# A minibinder for an Rsd/AlgQ family anti-sigma factor

Target, an Rsd/AlgQ family anti-sigma factor from Pseudomonadota: MVMIQRLVGARTEMLSLYTMLAKQKPFGDISDVQMLLQEFCQSLVDYTANAHFQLYRYFAENNERRKEIYDVATNIYPDILDSTNTILDFNDKYDCSDQCSRFNNLESDLSRLGEILADRIELEDRLITAFGYNLDN

Starting binder, 68 residues: NKKEEKLEILREEVKIFRKLKKEYIKGKRNGVSGKLLEIYKYLLSKYAKYVIRDDPELIEEILKEIKQ

Structure prediction before any mutation:
Amino acid sequence: MVMIQRLVGARTEMLSLYTMLAKQKPFGDISDVQMLLQEFCQSLVDYTANAHFQLYRYFAENNERRKEIYDVATNIYPDILDSTNTILDFNDKYDCSDQCSRFNNLESDLSRLGEILADRIELEDRLITAFGYNLDN
Amino acid sequence: NKKEEKLEILREEVKIFRKLKKEYIKGKRNGVSGKLLEIYKYLLSKYAKYVIRDDPELIEEILKEIKQ
Repeated sequence: MVMIQRLVGARTEMLSLYTMLAKQKPFGDISDVQMLLQEFCQSLVDYTANAHFQLYRYFAENNERRKEIYDVATNIYPDILDSTNTILDFNDKYDCSDQCSRFNNLESDLSRLGEILADRIELEDRLITAFGYNLDN
Repeated sequence: NKKEEKLEILREEVKIFRKLKKEYIKGKRNGVSGKLLEIYKYLLSKYAKYVIRDDPELIEEILKEIKQ
């Protein structure tokens, strides 16, 4: 339960920053959003690391014995790993203090990331719900 | 306060990663794949930079531990 609370908290903070950043479109001068973009990239790392450390590594270690939960986890796991790679590629491109001038594609990259995050979160929610955690609050 | 908690998490996860890597090399771990370890290693490196941010010597020390 503590692991899911940490994951949901980190995810909520990341999604708040995503929304704040997306509201700055169109991105004319990147200097206006550079600090927010940096905060968002840091929140992506925090969210993605917590999801992996607390949830997906747990299932990769084969420690779960409840069949229903294990079946959901193994079903979604390949897609979670693929989305992780996409998230980290975004982070590598935009979490750079010495190369922050290369943002010509930020609007399209952010839109693509949002779609991948939505798909990933839907999969995460299936697993979290299988644990008996209520996300509707 | 939260930074100290995240640093404790980072140190524990590095320790767990190193244990899993050793077990993988020995061929003893079911369910642990090379892809999972590569992602874990990469996430630890990113998380270290996120958590520590202002201490490049500590970051380098942690990154060396991750590589070993």

The site is largely helical. The binder's second helix lies across target V45, T48, A49, H52, F53, L81 and L88, with the acidic D46 and D92 alongside. Its first helix reaches target F53 and the loop bearing R57 and E61.

All structures and changes in binding described here are computed, not measured. Each trial makes replacements in the incumbent, the best binder so far.

## Trial 1

Modeling suggests that, upon replacing I with V at position 16 and I with T at position 39, the binder gains affinity. Binder T39, in the second helix, keeps the contact with target L81, adds T84 and hydrogen-bonds to N85, so a hydroxyl may suit this partly polar patch. Binder V16 moves from target R57 to E61. Both replacements carry forward.

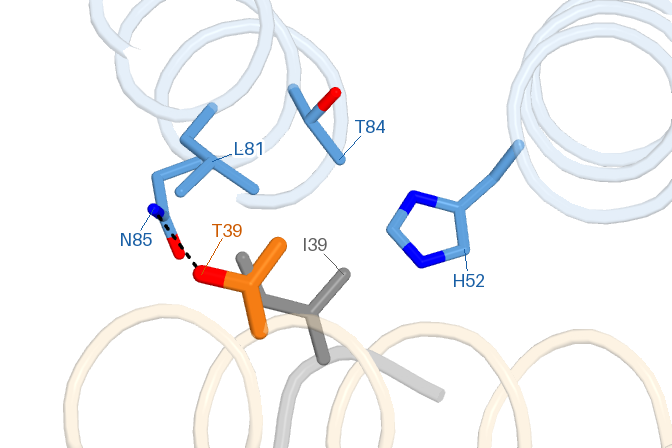
I to T at position 39 near target L81, T84 and N85, with the old side chain gray, the new one orange and target residues blue. Each close-up shows one of several predicted models, with close polar atoms joined by dashes; the text goes by what most predictions agree on, which may be fewer bonds.

## Trial 2

Predicted binding after E to K at position 13 and E to I at position 23 is worse than the incumbent's. Binder I23 finds target F53 and R57, but the pose shifts and the first helix loses its salt bridges to target R57 and D46. Those losses may outweigh the new packing.

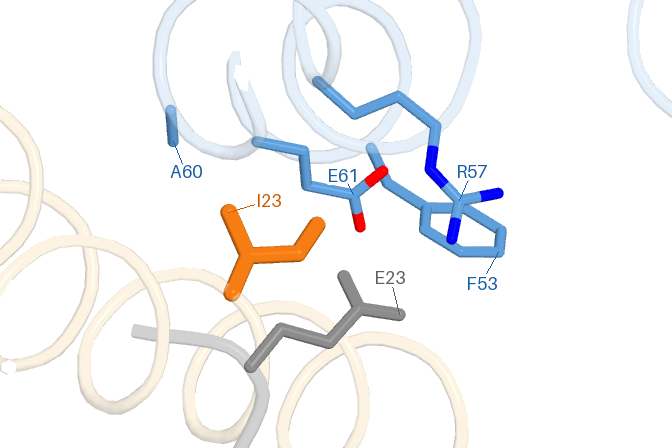
E to I at position 23 near target F53 and R57, with the old binder laid onto the new pose.

## Trial 3

Together, E to K at position 13, L to T at 36 and K to R at 46 are predicted to weaken binding sharply. The original side chains meet target R57, Y77 and D92, respectively. The variant has no reliable pose, so its contacts cannot explain the decline.

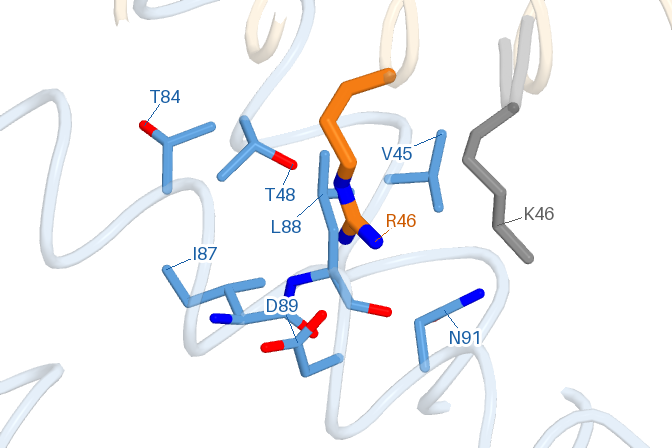
K to R at position 46 near target V45, L88 and N91, with the variant laid onto the earlier design's pose.

## Trial 4

Modeling suggests that, with E to K at position 13 and K to G at 19, the binder gains affinity. The pose shifts: binder K13 pairs with target D46 instead of R57, binder E12 pairs with target R6, and binder K15 rests on target F53. Having no side chain, binder G19 may let the first helix settle against that ring. Both replacements carry forward.

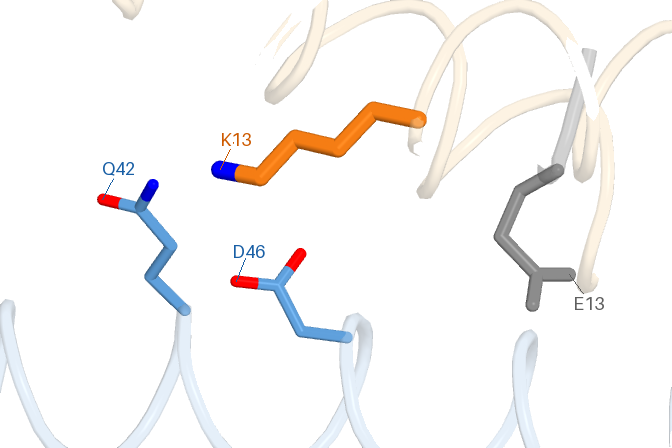
E to K at position 13 near target Q42 and D46, with the old binder laid onto the new pose.

## Trial 5

Predicted binding after V to G at position 32 and K to R at 46 is on par with the incumbent's. Binder loop position 32 makes no lasting contact either way. Binder R46 preserves the bonds to target N91 and D92 and adds a salt bridge to D95, but leaves V45, perhaps an even trade. The incumbent stays.

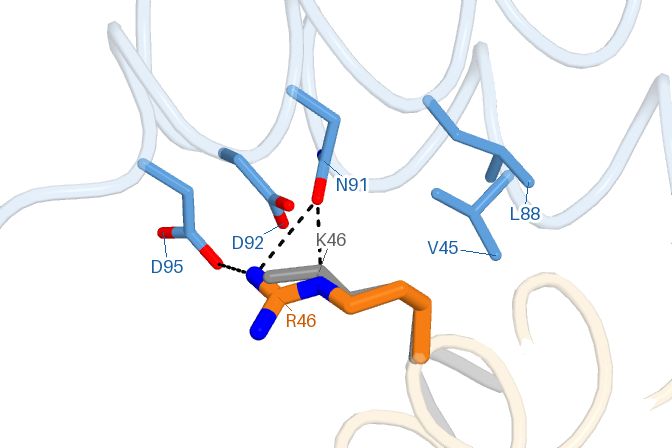
K to R at position 46 near target V45, N91, D92 and D95.

## Trial 6

Combining V to D at position 32 with K to Y at 46 is predicted to weaken binding greatly. No dependable pose emerges. Tyrosine cannot replace binder K46's salt bridge to target D92, a plausible cause, though the new acid in the binder's loop may contribute.

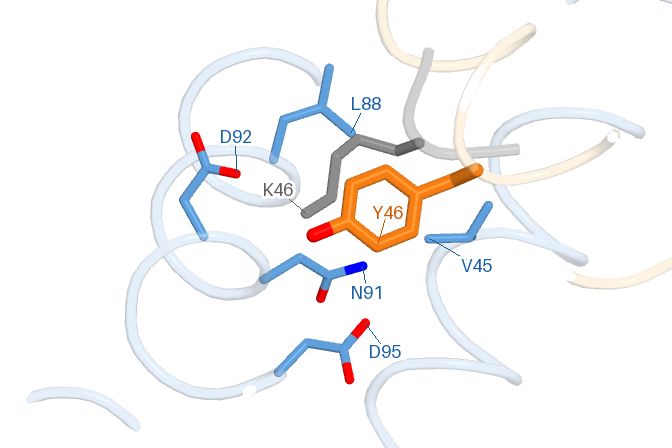
K to Y at position 46 near target L88, N91 and D92.

## Trial 7

Modeling suggests that, upon K to Y at position 35, Y to Q at 42 and I to L at 59, the binder gains affinity. Binder Y35 exchanges a salt bridge with target D82 for hydrogen bonds to D82 and N85, and packs against L81. This may offset binder Q42 giving up the hydrogen bonds to target L88, D89 and D92. Binder L59, in the third helix, stays off the interface. All three carry forward.

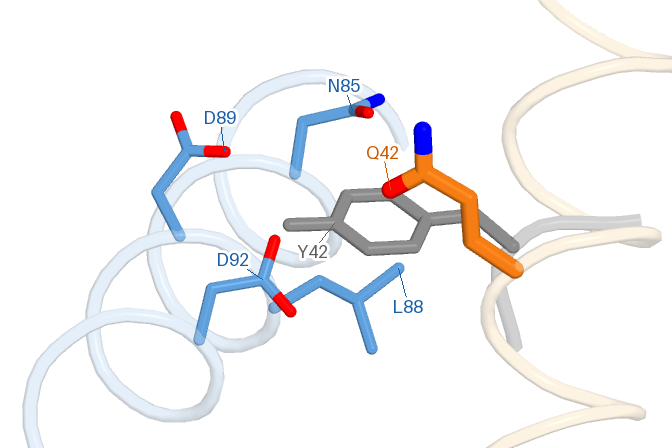
Y to Q at position 42 near target L88, D89 and D92.

## Trial 8

Predicted binding after K to N at position 26 and I to L at 66 matches the incumbent's. Binder N26 holds target E61 through a hydrogen bond instead of a salt bridge, suggesting that charge is optional here. Binder position 66 remains out of contact. Neither replacement is kept.

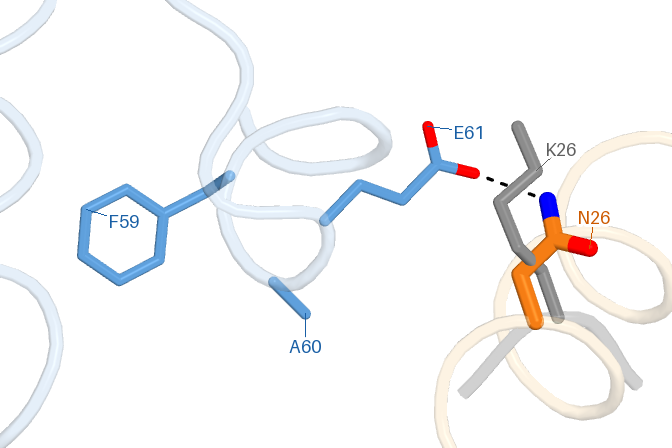
K to N at position 26 near target A60 and E61.

## Trial 9

The pair K to Y at position 15 and L to F at 20 is predicted to weaken binding severely. Binder L20 spans target A49, H52 and F53, whereas F20 retains only H52. Binder Y15 keeps target F53 but loses M3. The rigid rings may fit this surface poorly.

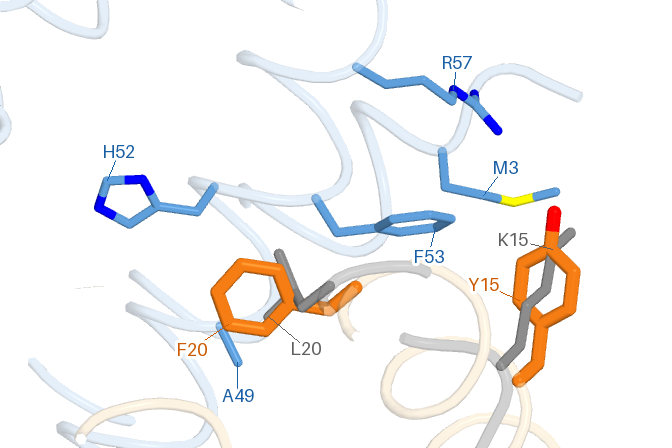
L to F at position 20 and K to Y at 15 near target M3, A49, H52 and F53.

## Trial 10

Modeling suggests that, with L to T at position 43 and R to K at 53, the binder loses much affinity. The variant's placement is uncertain. Binder L43 normally sits among target T48, A49, H52 and L88, a pocket that small, polar threonine may fill badly. Binder R53's hydrogen bond to target Q42 is also at stake.

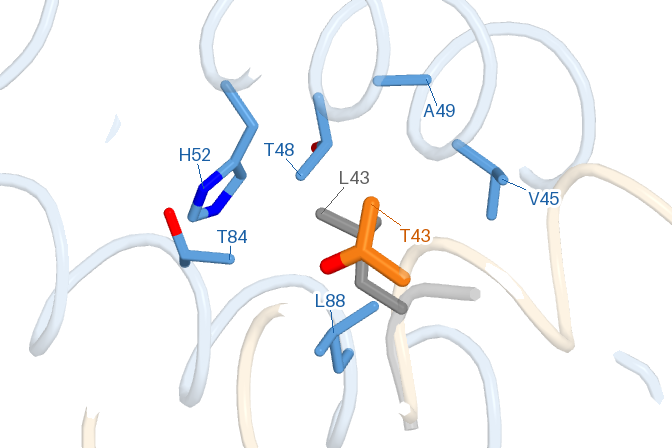
L to T at position 43 near target T48, A49, H52 and L88.

## Trial 11

Predicted binding after K to R at position 13, G to A at 19 and E to I at 23 is far worse than the incumbent's. Binder I23 loses glutamate's hydrogen bond to the target A60 backbone. Binder A19 meets target F53 and may displace binder K15, which leaves that ring. With binder R13 bridging to target D46, the contacts give no clear explanation for so large a drop.

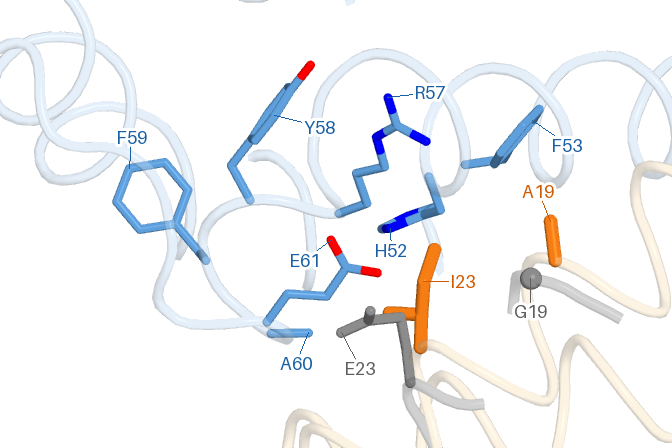
E to I at position 23 and G to A at 19 near target F53, R57 and A60.

## Trial 12

Together, L to S at position 20 and L to I at 43 are predicted to weaken binding markedly. Binder S20 abandons target A49, H52 and F53 for a hydrogen bond to Y56, while binder I43 trades target L88 for T84. The pose shifts, suggesting that one or both leucines help seat the helices.

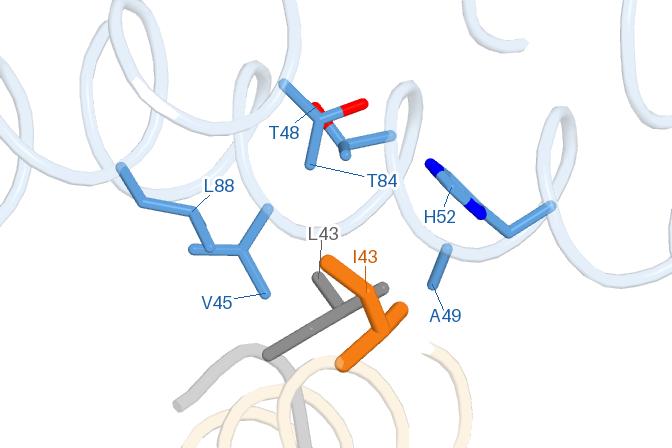
L to I at position 43 near target H52, T84 and L88.

## Trial 13

Modeling suggests that, upon G to L at position 27 and Y to W at 47, the binder loses substantial affinity. Binder W47 touches target V45, D46 and A49 just as tyrosine does, and binder L27 only grazes target A60. Binder Y40 loses target H52, but the contacts otherwise explain little.

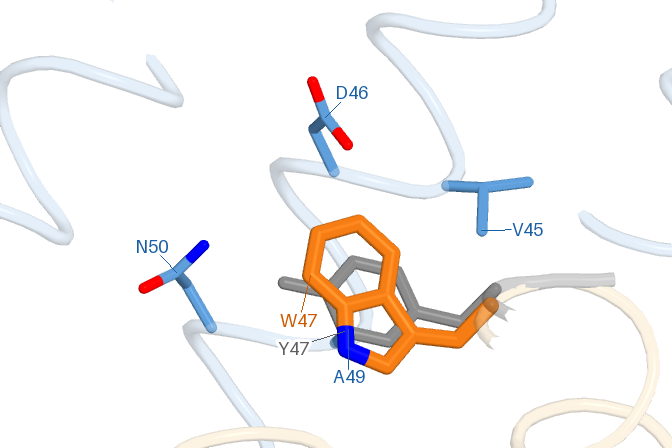
Y to W at position 47 near target V45, D46 and A49.

## Trial 14

Predicted binding after E to I at position 23 and K to R at 46 falls below the incumbent's. Binder R46 keeps its salt bridge to target D92, while binder I23 gives up target F59 and A60. Since arginine is tolerated in trial 5, isoleucine is the likelier liability.

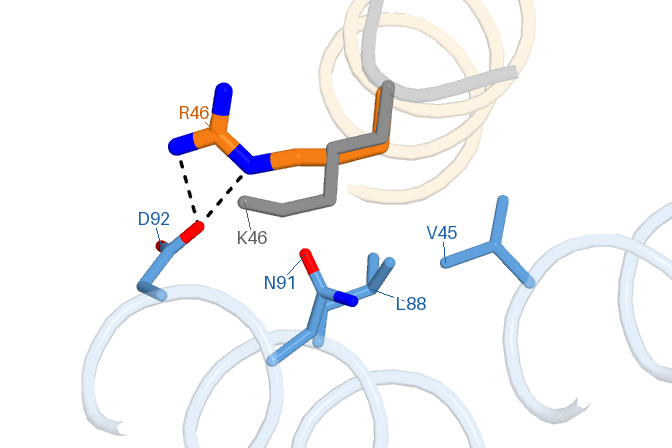
K to R at position 46 near target V45, L88 and D92.

## Trial 15

Combining G to F at position 19 with E to L at 23 is predicted to weaken binding greatly. Binder F19 covers target F53, R57 and E61, but binder L20 loses target F53, and binder L23 retains only target A60. The added ring may crowd its neighbors out.

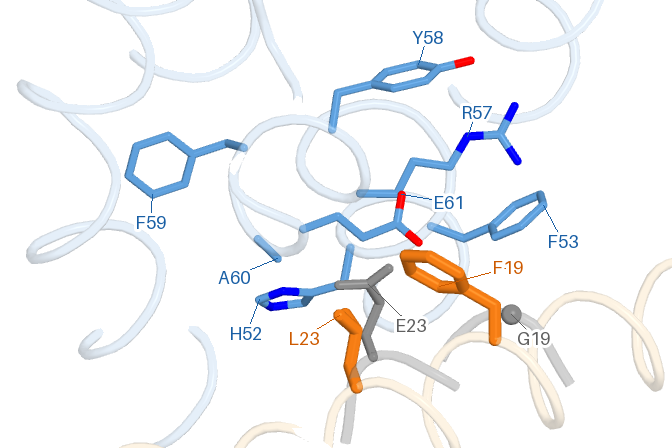
E to L at position 23 and G to F at 19 near target F53, R57, A60 and E61.

## Trial 16

Modeling suggests that, with E to K at position 23, Y to F at 40 and L to V at 43, the binder loses affinity. The pose shifts, and binder K23 bonds to the target E61 backbone instead of A60. Binder F40 packs more broadly but lacks the hydroxyl that binds the target Y56 backbone. The shorter binder V43 misses target H52. Any of these could contribute.

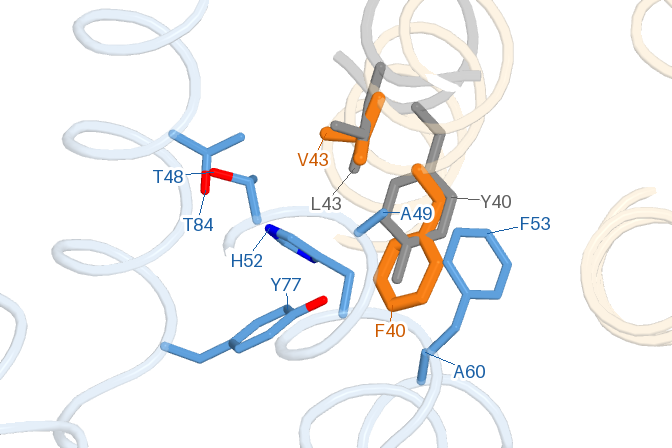
L to V at position 43 and Y to F at 40 near target T48, A49, H52 and F53.

## Trial 17

Predicted binding after E to A at position 23, Y to H at 24 and L to T at 36 is level with the incumbent's. Binder A23 forgoes the hydrogen bond to target A60, H24 makes no lasting contact, and T36 keeps only target Y77. That bond therefore appears dispensable, so the other replacements at 23 may suffer from their bulk or their accompanying changes. The incumbent stays.

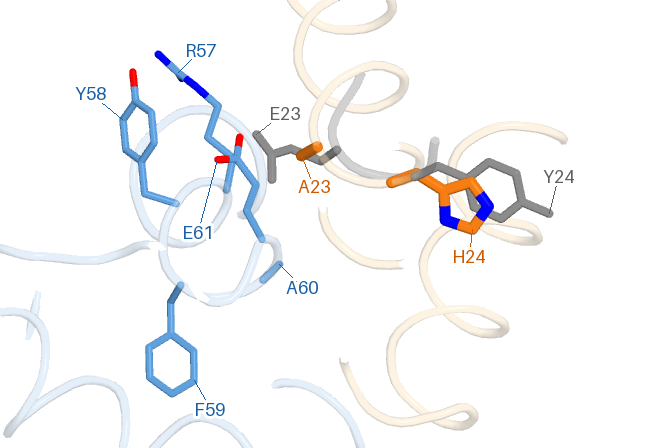
E to A at position 23 and Y to H at 24 near target R57, F59, A60 and E61.

## Trial 18

The pair K to R at position 46 and Y to W at 47 is predicted to weaken binding sharply. Binder R46 still bridges to target D92, and binder W47 keeps tyrosine's partners, so the contacts say little. Tryptophan, shared with trial 13, may be too large against target V45, D46 and A49.

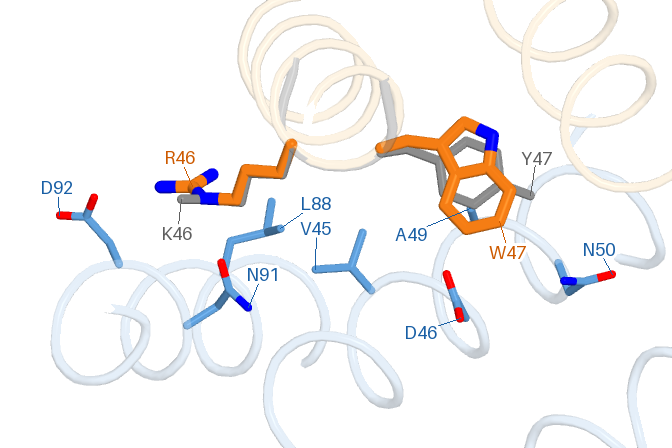
K to R at position 46 and Y to W at 47 near target V45, D46, A49 and D92.

## The resulting design

The best design comes from trial 7 and retains the replacements of trials 1 and 4. It is predicted to bind far better than the starting binder, with a confidently modeled interface.

Final binder: NKKEEKLEILREKVKVFRGLKKEYIKGKRNGVSGYLLETYKQLLSKYAKYVIRDDPELLEEILKEIKQ

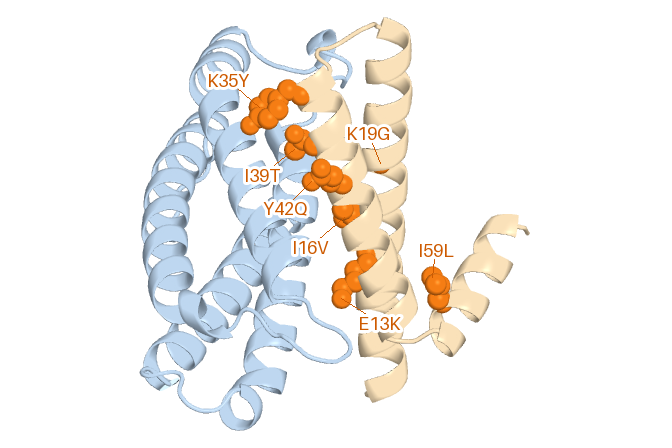
The final complex, with the target pale blue, the binder pale orange and side chains that differ from the start as orange spheres.

## What this target wants

Replacements are always tested in combination, so preferences at single positions are inferences. The predictions favor a nonpolar center: binder L43 among target T48, A49, H52 and L88, binder V16 and L20 against target A49 and F53, and binder Y47 over target V45. Glycine at binder position 19 appears to leave useful room beside target F53.

Around that center, they favor hydroxyl-bearing side chains, with binder Y35 and T39 bonding to target N85 and binder Y40 to the target Y56 backbone. A positive charge at binder position 46 complements target D92, and binder E12 complements target R6. Binder positions 24, 26, 32 and 36 appear more forgiving.

The predictions argue against replacing leucine at binder positions 20 or 43, even with isoleucine at 43. They also disfavor alanine or phenylalanine at 19, tyrosine at 46, tryptophan at 47, and isoleucine, leucine or lysine at 23, where glutamate or alanine serves.